Client: The target is ferrochelatase, apparently from Bacillales, and the binder is a minibinder.
Target sequence: MNTLVMHASGGGAVHAEVAALLEGQNVRHIALDSWHTDENIVTVYADRVSRAFSWLPITVQNDSHVLFTVHSQPIDPEKNAEYVAQFEQLAQAIVKKAGIENFHITYRSSGGKANWLAPDVKDKIKELHAAGATGFVTCELLALSADVESYSEVGKECQDVCKELNVPFSVAEFPSDSFDTVVALAELVKKNI
Starting binder: SSSDQEAAITLIVLLMRNYMKIMKKIKDEEDDDGDDSDFKRRIYKIFARRQMSLIMRLMRALQ

The predicted pose of the binder on its target:
């Protein structure tokens, strides 16, 4: 696990591993599963997306689009239907709170392979620009902290595409260690005690 | 309470394991002579610092 994950398929394996490590010890393990629609977490992301959107020039904002992104996987409905559903549920909750109309579900790190969850975020940017979009925001979901690959793909590589297309681009910050994120996690733990 | 502290400990174990993975990536970049290794190592150090900051702030908030 590279980051703290909020969806069931990513969290379940980690919780089982922790439970095994704690076996025989005088420690109560409380697993936090499927917290991707927690209201405080949704608010953290809505704030990050709104901030990123506000950095776009005001003249392009009406036709600008938000691209939510998670790591792609080989298509396997038995293994990743819940992953996709939870990703989409979080995205829907964020846009409802932020009042965003133009948004899309995208993926990264497929390496262009067939039968992986699609579309790739960079391909979607090109498609939307061809259809008239004037600016873009990327927002990585389901992980609270970046890694080098997500930082590069949803930031640098998308910025390079937008630079070539001559349109503005902004990347939503990961929640990371911000005060609102700490409060959200603390409240989530307290709800489950 | 001790119940709050124990629950915080299990979440902190998960966060600490993630921190250790970041530190391993920093070590792997120290062993790499590639042109981008210093850049990647600096980025991973930032992630490590933020991960530890999250852990410490969460521990305080749960006390």
């Amino acid at each position: 696990m590279n980051t703290l994950v909020m969806h069931a398929s990513g969290g379940g394996a980690v919780h089982a591993e922790v439970a095994a490590l704690l076996e025989g010890q005088n420690v109560r393990h409380i697993a936090l599963d499927s917290w991707h629609t927690d209201e405080n977490i949704v608010t953290v992301y809505a704030d990050r997306v709104s901030r990123a959107f506000s950095w776009l020039p005001i003249t392009v904002q009406n036709d600008s689009h938000v691209l939510f992104t998670v790591h792609s996987q080989p298509i396997d409905p038995e293994k990743n239907a819940e992953y996709v559903a939870q990703f989409e549920q979080l995205a829907q909750a964020i846009v409802k709170k932020a009042g965003i109309e133009n948004f899309h579900i995208t993926y990264r790190s497929s390496g262009g392979k067939a039968n992986w969850l699609a579309p790739d975020v960079k391909d979607k940017i090109k498609e939307l620009h061809a259809a008239g979009a004037t600016g873009f925001v990327t927002c990585e979901l389901l992980a609270l902290s970046a890694d080098v690959e997500s930082y590069s793909e949803v930031g640098k590589e998308c910025q390079d595409v937008c630079k070539e297309l001559n349109v503005p681009f902004s990347v939503a910050e990961f929640p990371s260690d911000s005060f609102d994120t700490v409060v959200a996690l603390a409240e989530l733990v307290k709800k489950n005690i | 309470s001790s119940s709050d502290q124990e629950a915080a400990i299990t979440l902190i174990v998960l966060l600490m394991r993630n921190y250790m993975k970041i530190m391993k990536k920093i070590k792997d970049e120290e062993d790499d002579d590639g042109d981008d290794s210093d850049f990647k190592r600096r980025i991973y150090k930032i992630f490590a610092r933020r991960q530890m900051s999250l852990i410490m702030r969460l521990m305080r908030a749960l006390q």
Every structure and every outcome we discuss is computed: a structure prediction model's interface score, not an assay, decides whether a change counts as better or worse.

Client: The first mutant is D4A+E6R+R17T. In the parent, binder D4 packs against target I193, E6 sits loosely near target N26, V27 and R28, and R17 forms a salt bridge with target E17. Does the trio raise, lower or preserve binding to the target?

Consultant: It preserves it, by prediction, and the parent stays as it is. A4 only grazes target V189 and I193, R6 stays loosely near target N26 and R28, and T17 has no lasting contact. Threonine carries no charge, so the salt bridge to target E17 is gone. I infer that binding doesn't hinge on that bridge, at least in this combination.

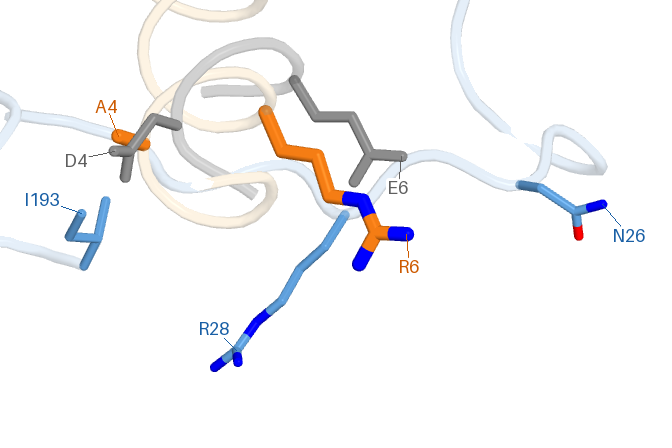
D4A and E6R near target residues N26, R28 and I193, with old side chains gray, new ones orange and target residues blue. In every panel, a dashed line is a polar contact in that particular model; the text counts only contacts that most of the models share.

Client: Next is L15F+Q51M+L58F, all on the binder's helices. L15 has no steady contact with the target, Q51 lightly meets target S145, and L58 packs on target L185 and A186. Tell me plainly, does this help or harm the binder's binding?

Consultant: It harms it, according to the model, so the parent is kept. The predicted pose is too uncertain to read new contacts from. Phenylalanine is bulkier than leucine and may fit poorly where L58 sits, but that is a guess, since three changes arrive together.

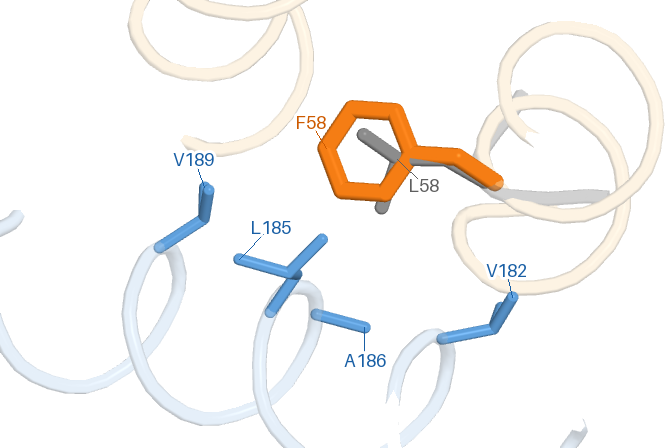
L58F beside target residues V182, L185, A186 and V189.

Client: Then L58V+A61P, near the end of the second helix. L58 again starts out packed on target L185 and A186, while A61 lightly touches target V182, A186 and K190. Would this be considered an affinity-maturing change?

Consultant: No, it is predicted to erode affinity, and by a large margin. The parent is unchanged. Again the model settles on no reliable placement for the new residues. Proline tends to break helices, so A61P is a likely contributor, though the pair cannot tell us how much of the loss belongs to L58V.

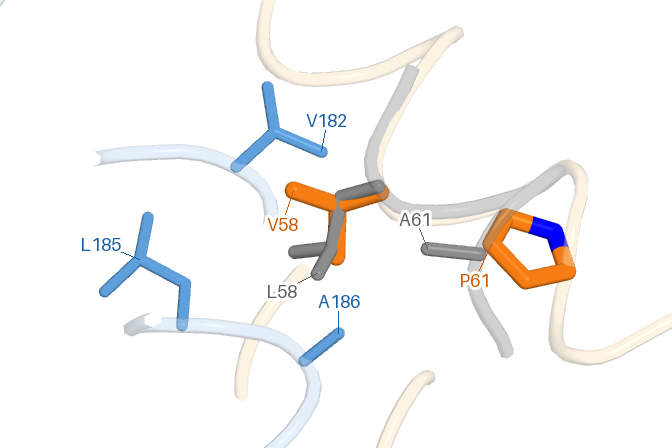
L58V and A61P with target residues V182, L185 and A186.

Client: What about K21P+I43P? K21, on the first helix, reaches the backbone of target M1 with a side-chain hydrogen bond, and I43, on the second, lightly touches target V148. If the binder carried both, would its binding get stronger?

Consultant: No, the prediction is that it would weaken instead, and the parent remains in place. No trustworthy contacts can be read for either proline. The likely reason is helix disruption, since each proline falls within a helix.

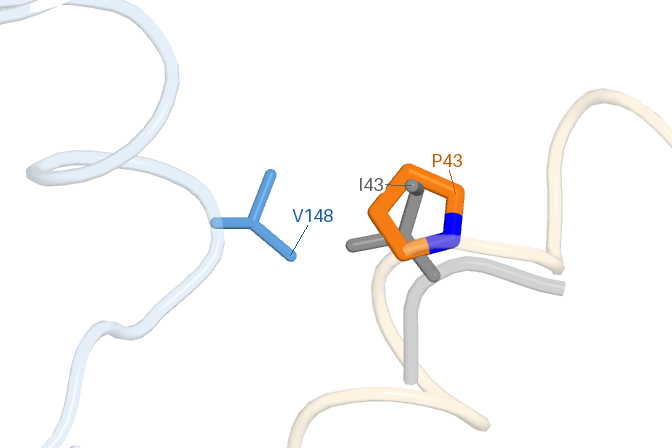
I43P beside target residue V148.

Client: Now Y44N+R50K, both on the second helix. Y44 packs on target V148, and R50 packs on target D177. Where does this mutant stand relative to the parent in terms of binding the target?

Consultant: Ahead of it, in the model's ranking, so both changes are carried forward into a new parent. The contacts don't explain why: N44 merely brushes target V148, and K50 lies lightly against target S176 and D177. Lysine does keep the positive charge near acidic D177, but neither change is tested alone, so neither earns the credit.

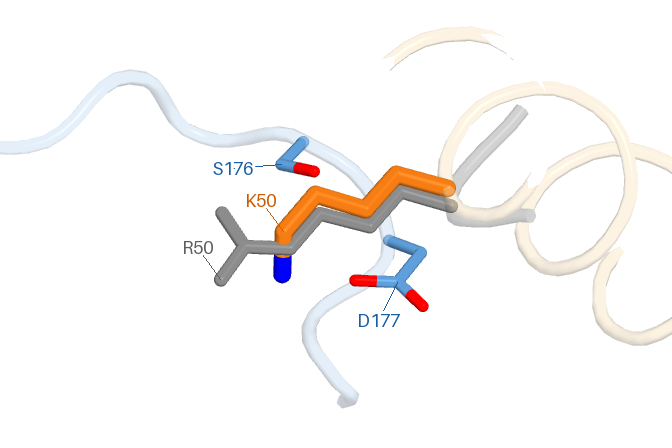
R50K beside target residues S176 and D177.

Client: From that parent, take R17H+N44W+Q51L. R17 holds its salt bridge with target E17, N44 barely reaches target V148, and Q51 hydrogen-bonds to target S145. Is there any binding benefit?

Consultant: None is predicted; the combination is a liability, and the parent stays. H17 packs on target V14 and E17, W44 packs on target D147 and V148, and L51 packs on target T3. So there is more packing in places, yet a lower ranking. One plausible cost is that leucine, being nonpolar, cannot replace glutamine's hydrogen bond to S145.

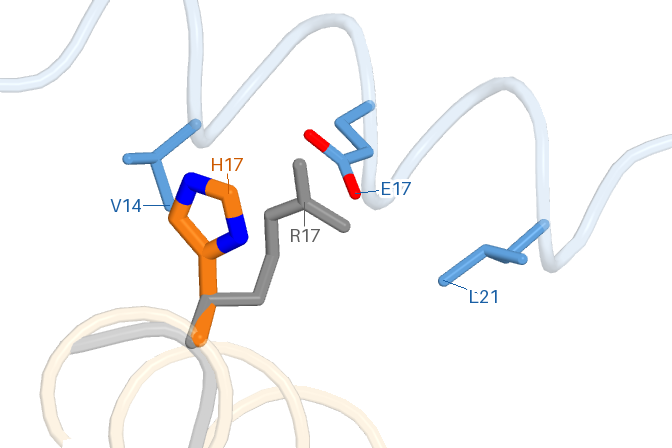
R17H beside target residues V14, E17 and L21.

Client: A single change next: T10E, at the start of the first helix. T10 packs on target H29, and its side chain hydrogen-bonds to the backbone of target I30. Does T10E raise, lower or preserve binding?

Consultant: It raises it, by prediction, and E10 joins the parent. Its side chain now hydrogen-bonds to target H15 and H29 and to the backbone of H15, and it packs on H15 and A31. Its own backbone pairs with the backbone of target I30. Nearby, Q5 gains packing on target N26 and R28, and E6 on target V27, while D4 loses its contact with I193. The likely reason is that an acidic side chain suits a spot beside two histidines, and here the change stands alone.

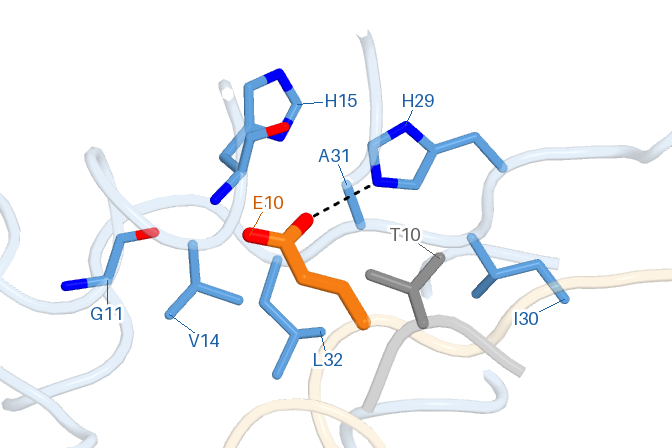
T10E among target residues G11, V14, H15, H29, I30, A31 and L32.

Client: Another single change, D31E, late in the first helix. D31 has no steady contact with the target. Plainly, help or harm?

Consultant: Neither, really, in the model's view, and the parent is retained. E31 doesn't settle on the target either. Binder L11 picks up packing on target W35, with no visible effect on the ranking. Swapping one acid for another away from the interface plausibly changes little.

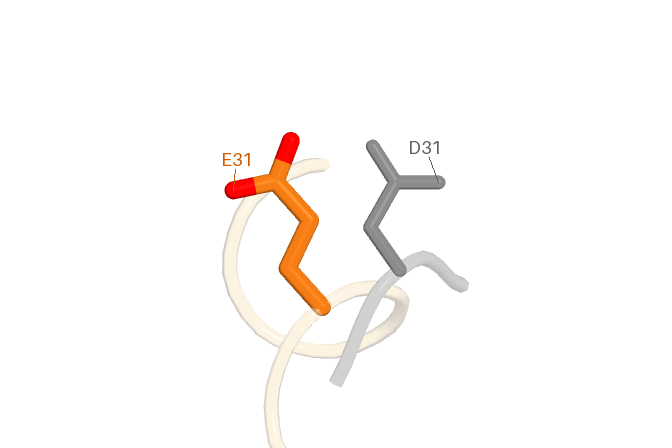
D31E, with no target residue close enough to be drawn.

Client: Consider E10P+I22L+N44F. E10 has the hydrogen bonds to target H15 and H29 that you just described, I22 barely touches target N2, and N44 now packs on target V148. Is this affinity-maturing?

Consultant: No, it is predicted to erode affinity severely, and the parent holds. P10 keeps only packing on target I30, L22 barely meets target D147, and F44 still packs on V148. The whole pose shifts: Q5 and E6 lose their packing on target N26, R28 and V27, while A8, F47 and K50 gain contacts on V189, V148 and D177. Proline has no acidic group to offer the histidines, which probably accounts for part of the loss.

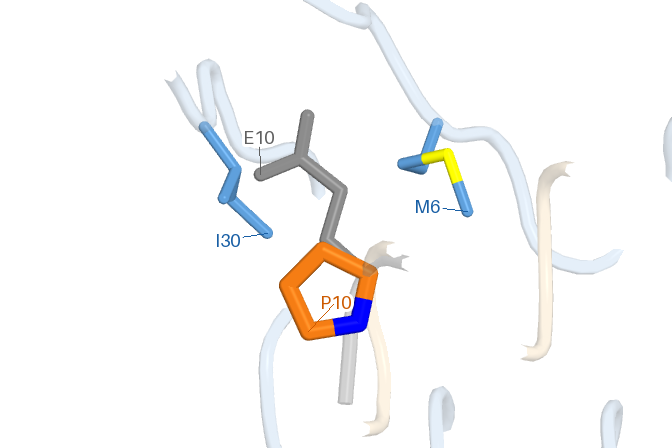
E10P near target residues M6 and I30, with the old binder laid onto the new pose.

Client: Moving to the binder's short strand: A7H+I9P. A7 packs on target I30, and I9 packs on target I30 and V189. If the binder carried these, would binding get stronger?

Consultant: No, it would weaken, as modelled, and the parent stands. H7 packs on target R28 and I30, and P9 still covers I30 and V189. Around them, A8, E10 and L14 gain packing on target V27 or V18, while Q5 loses R28 and E6 loses V27. Since direct packing largely survives, the contacts alone don't settle it; proline's poor fit within strands is a reasonable suspect.

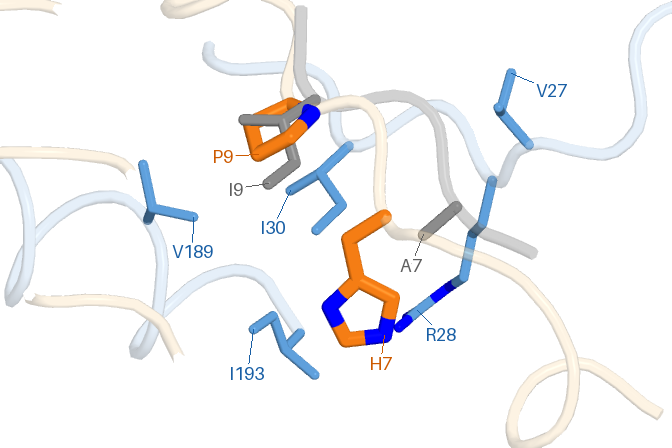
A7H and I9P near target residues V27, R28, I30, V189 and I193.

Client: Now L58S by itself. L58 packs on target L185 and A186. Where does the mutant stand relative to the parent?

Consultant: Far behind it, by prediction, so leucine stays. S58 only skims target V182 and L185. Serine is small and polar, so it likely cannot fill the greasy contact that leucine makes, and with no other change present, the loss belongs to this position.

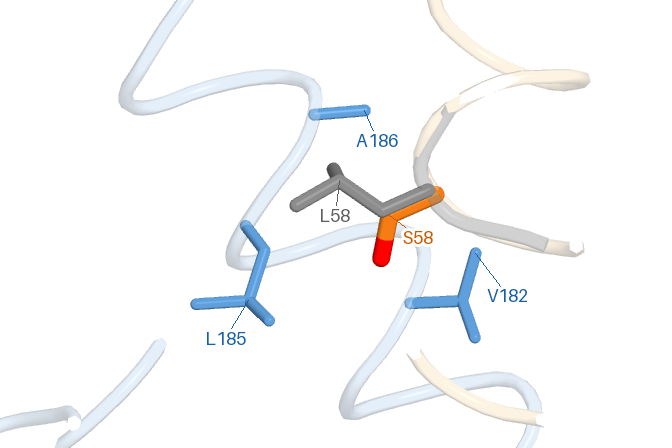
L58S beside target residues V182, L185 and A186.

Client: Any binding benefit from K25R? K25, on the first helix, makes a salt bridge with target E149.

Consultant: No benefit and no harm are predicted, and the parent keeps its lysine. R25 makes the same salt bridge, and L11 again picks up target W35. The likely explanation is simple: both side chains are positively charged, and either can answer the glutamate.

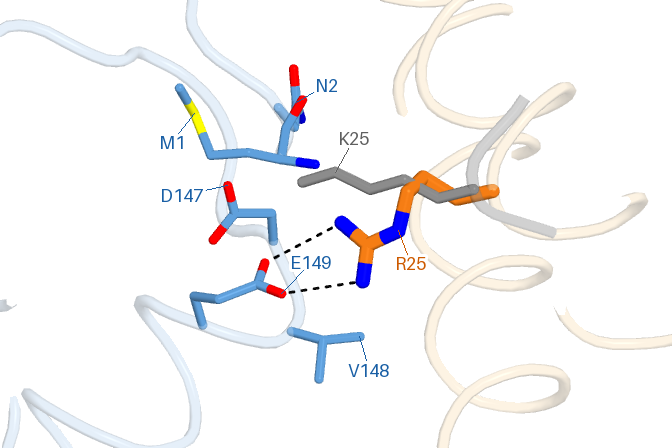
K25R near target residues M1, N2, D147, V148 and E149.

Client: Then E6L+E10Y+R57K. E6 packs on target V27 and pairs backbone to backbone with target R28. E10 hydrogen-bonds to target H15 and H29. R57, on the second helix, has a salt bridge with target D177, a side-chain hydrogen bond to that residue's backbone, and packing on target V182. Does this raise, lower or preserve binding?

Consultant: It lowers it, and the predicted drop is large; the parent is untouched. L6 packs on target V27 and R28 but loses the backbone pairing. Y10 packs broadly, on H15, V18, H29, I30, A31 and L32, yet hydrogen-bonds only to H15. K57 keeps all of R57's contacts. Nearby, Q5 loses target N26 and R28, and A8 loses L22, while D4 and I43 gain I193 and Y151. I suspect that tyrosine's lack of a negative charge beside the histidines matters, though the three changes aren't separated.

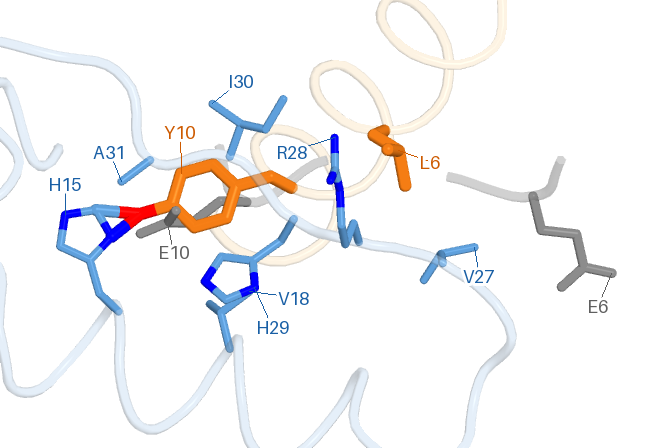
E10Y and E6L among target residues H15, V18, V27, R28, H29, I30 and A31.

Client: Next, E6K+A8V+L14Q. E6 has the contacts just described. A8 packs on target L22, with its backbone paired to R28 and I30, and L14 packs on target V5 and V14. Plainly, help or harm?

Consultant: It helps, by prediction, and all three changes enter the parent. K6 keeps the backbone pairing with target R28 but drops the packing on V27. V8 keeps its backbone pairing and packs on both L22 and V27. Q14 retains V14 only, and E10 loses its hydrogen bond to the backbone of H15. Valine's larger nonpolar side chain may account for the extra packing on V27, but the gain belongs to the trio, not to any one member.

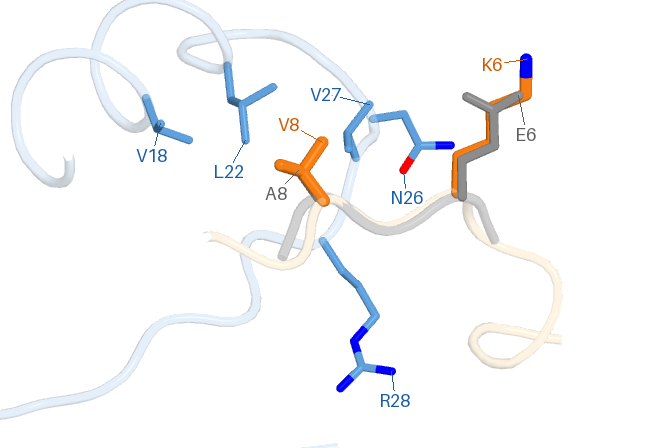
A8V and E6K near target residues V18, L22, N26, V27 and R28.

Client: From there, A7I+K21S+F39W. A7 packs on target I30, K21 now has no steady contact, and F39 barely meets target Y151. Is this an affinity-maturing change?

Consultant: No, affinity is expected to stay flat, so the parent is kept. I7 still packs on target I30, S21 grazes target N2, and W39 packs on target V148. The added tryptophan contact brings no predicted advantage, and the contacts don't show why.

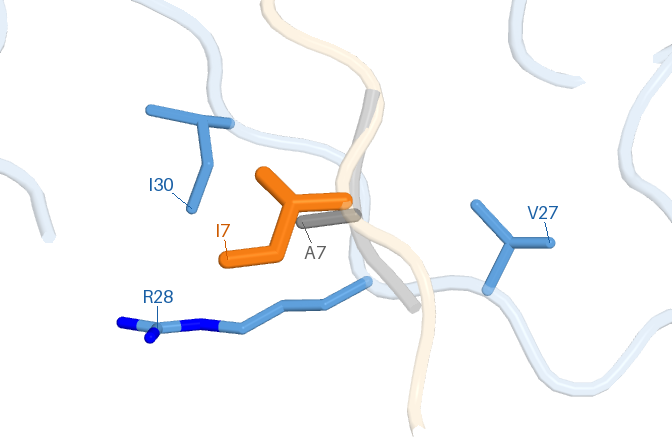
A7I beside target residues V27, R28 and I30.

Client: And L58E alone? L58 is still packed on target L185 and A186. Would binding get stronger?

Consultant: No, it would weaken greatly, in the model's estimate, and the parent keeps L58. The new side chain has no dependable predicted placement. A charged glutamate is probably a poor match for the nonpolar surface that leucine covers.

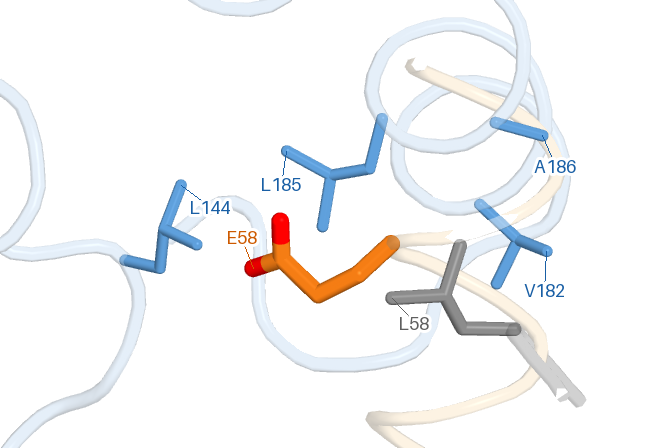
L58E near target residues L144, V182, L185 and A186, with the variant laid onto the earlier design's pose.

Client: So which design ends up best overall?

Consultant: The last parent, which carries E6K, A8V, T10E, L14Q, Y44N and R50K. It is predicted to bind far better than the starting design, and its interface is modelled with confidence.
Final binder: SSSDQKAVIELIVQLMRNYMKIMKKIKDEEDDDGDDSDFKRRINKIFARKQMSLIMRLMRALQ

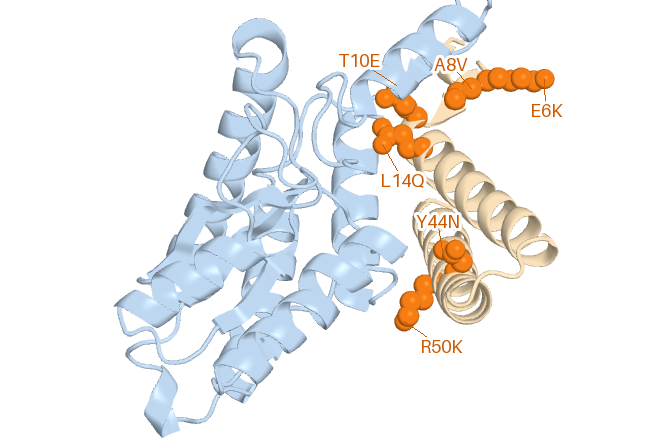
The whole final complex, with the target pale blue, the binder pale orange and the side chains that differ from the start shown as orange spheres.

Client: What does this target want from a binder?

Consultant: The predictions favor three things. First, a nonpolar patch late in the second helix. L58 is the clearest case: serine or glutamate alone costs a great deal, and the mutants with valine or phenylalanine there also fall, though alongside other changes. L54 and L62 flank it, packing on target D177 and on A186, V189 and K190, but neither is ever varied.

Second, an acidic side chain at position 10, facing target H15 and H29. Glutamate gains on its own; proline and tyrosine appear only in losing combinations. Just before it, the strand pairs with target R28 and I30 through its backbone, and small or branched nonpolar residues at 7, 8 and 9 look suitable.

Third, polar and charged partners where the target offers them. R57 meets target D177, and lysine there keeps the contacts, though its effect on binding is never isolated. Q51 reaches target S145, and both mutants that replace it with a nonpolar residue fall, again in company. At position 25, either positive charge serves. The salt bridge from R17 seems less essential.

As for what to avoid: proline in the helices or the strand, since every mutant carrying one ranks lower, and polar or charged replacements at L58. Extra bulk is no safe bet either. Tryptophan or phenylalanine at 44 and tyrosine at 10 all add or keep packing in mutants that lose ground.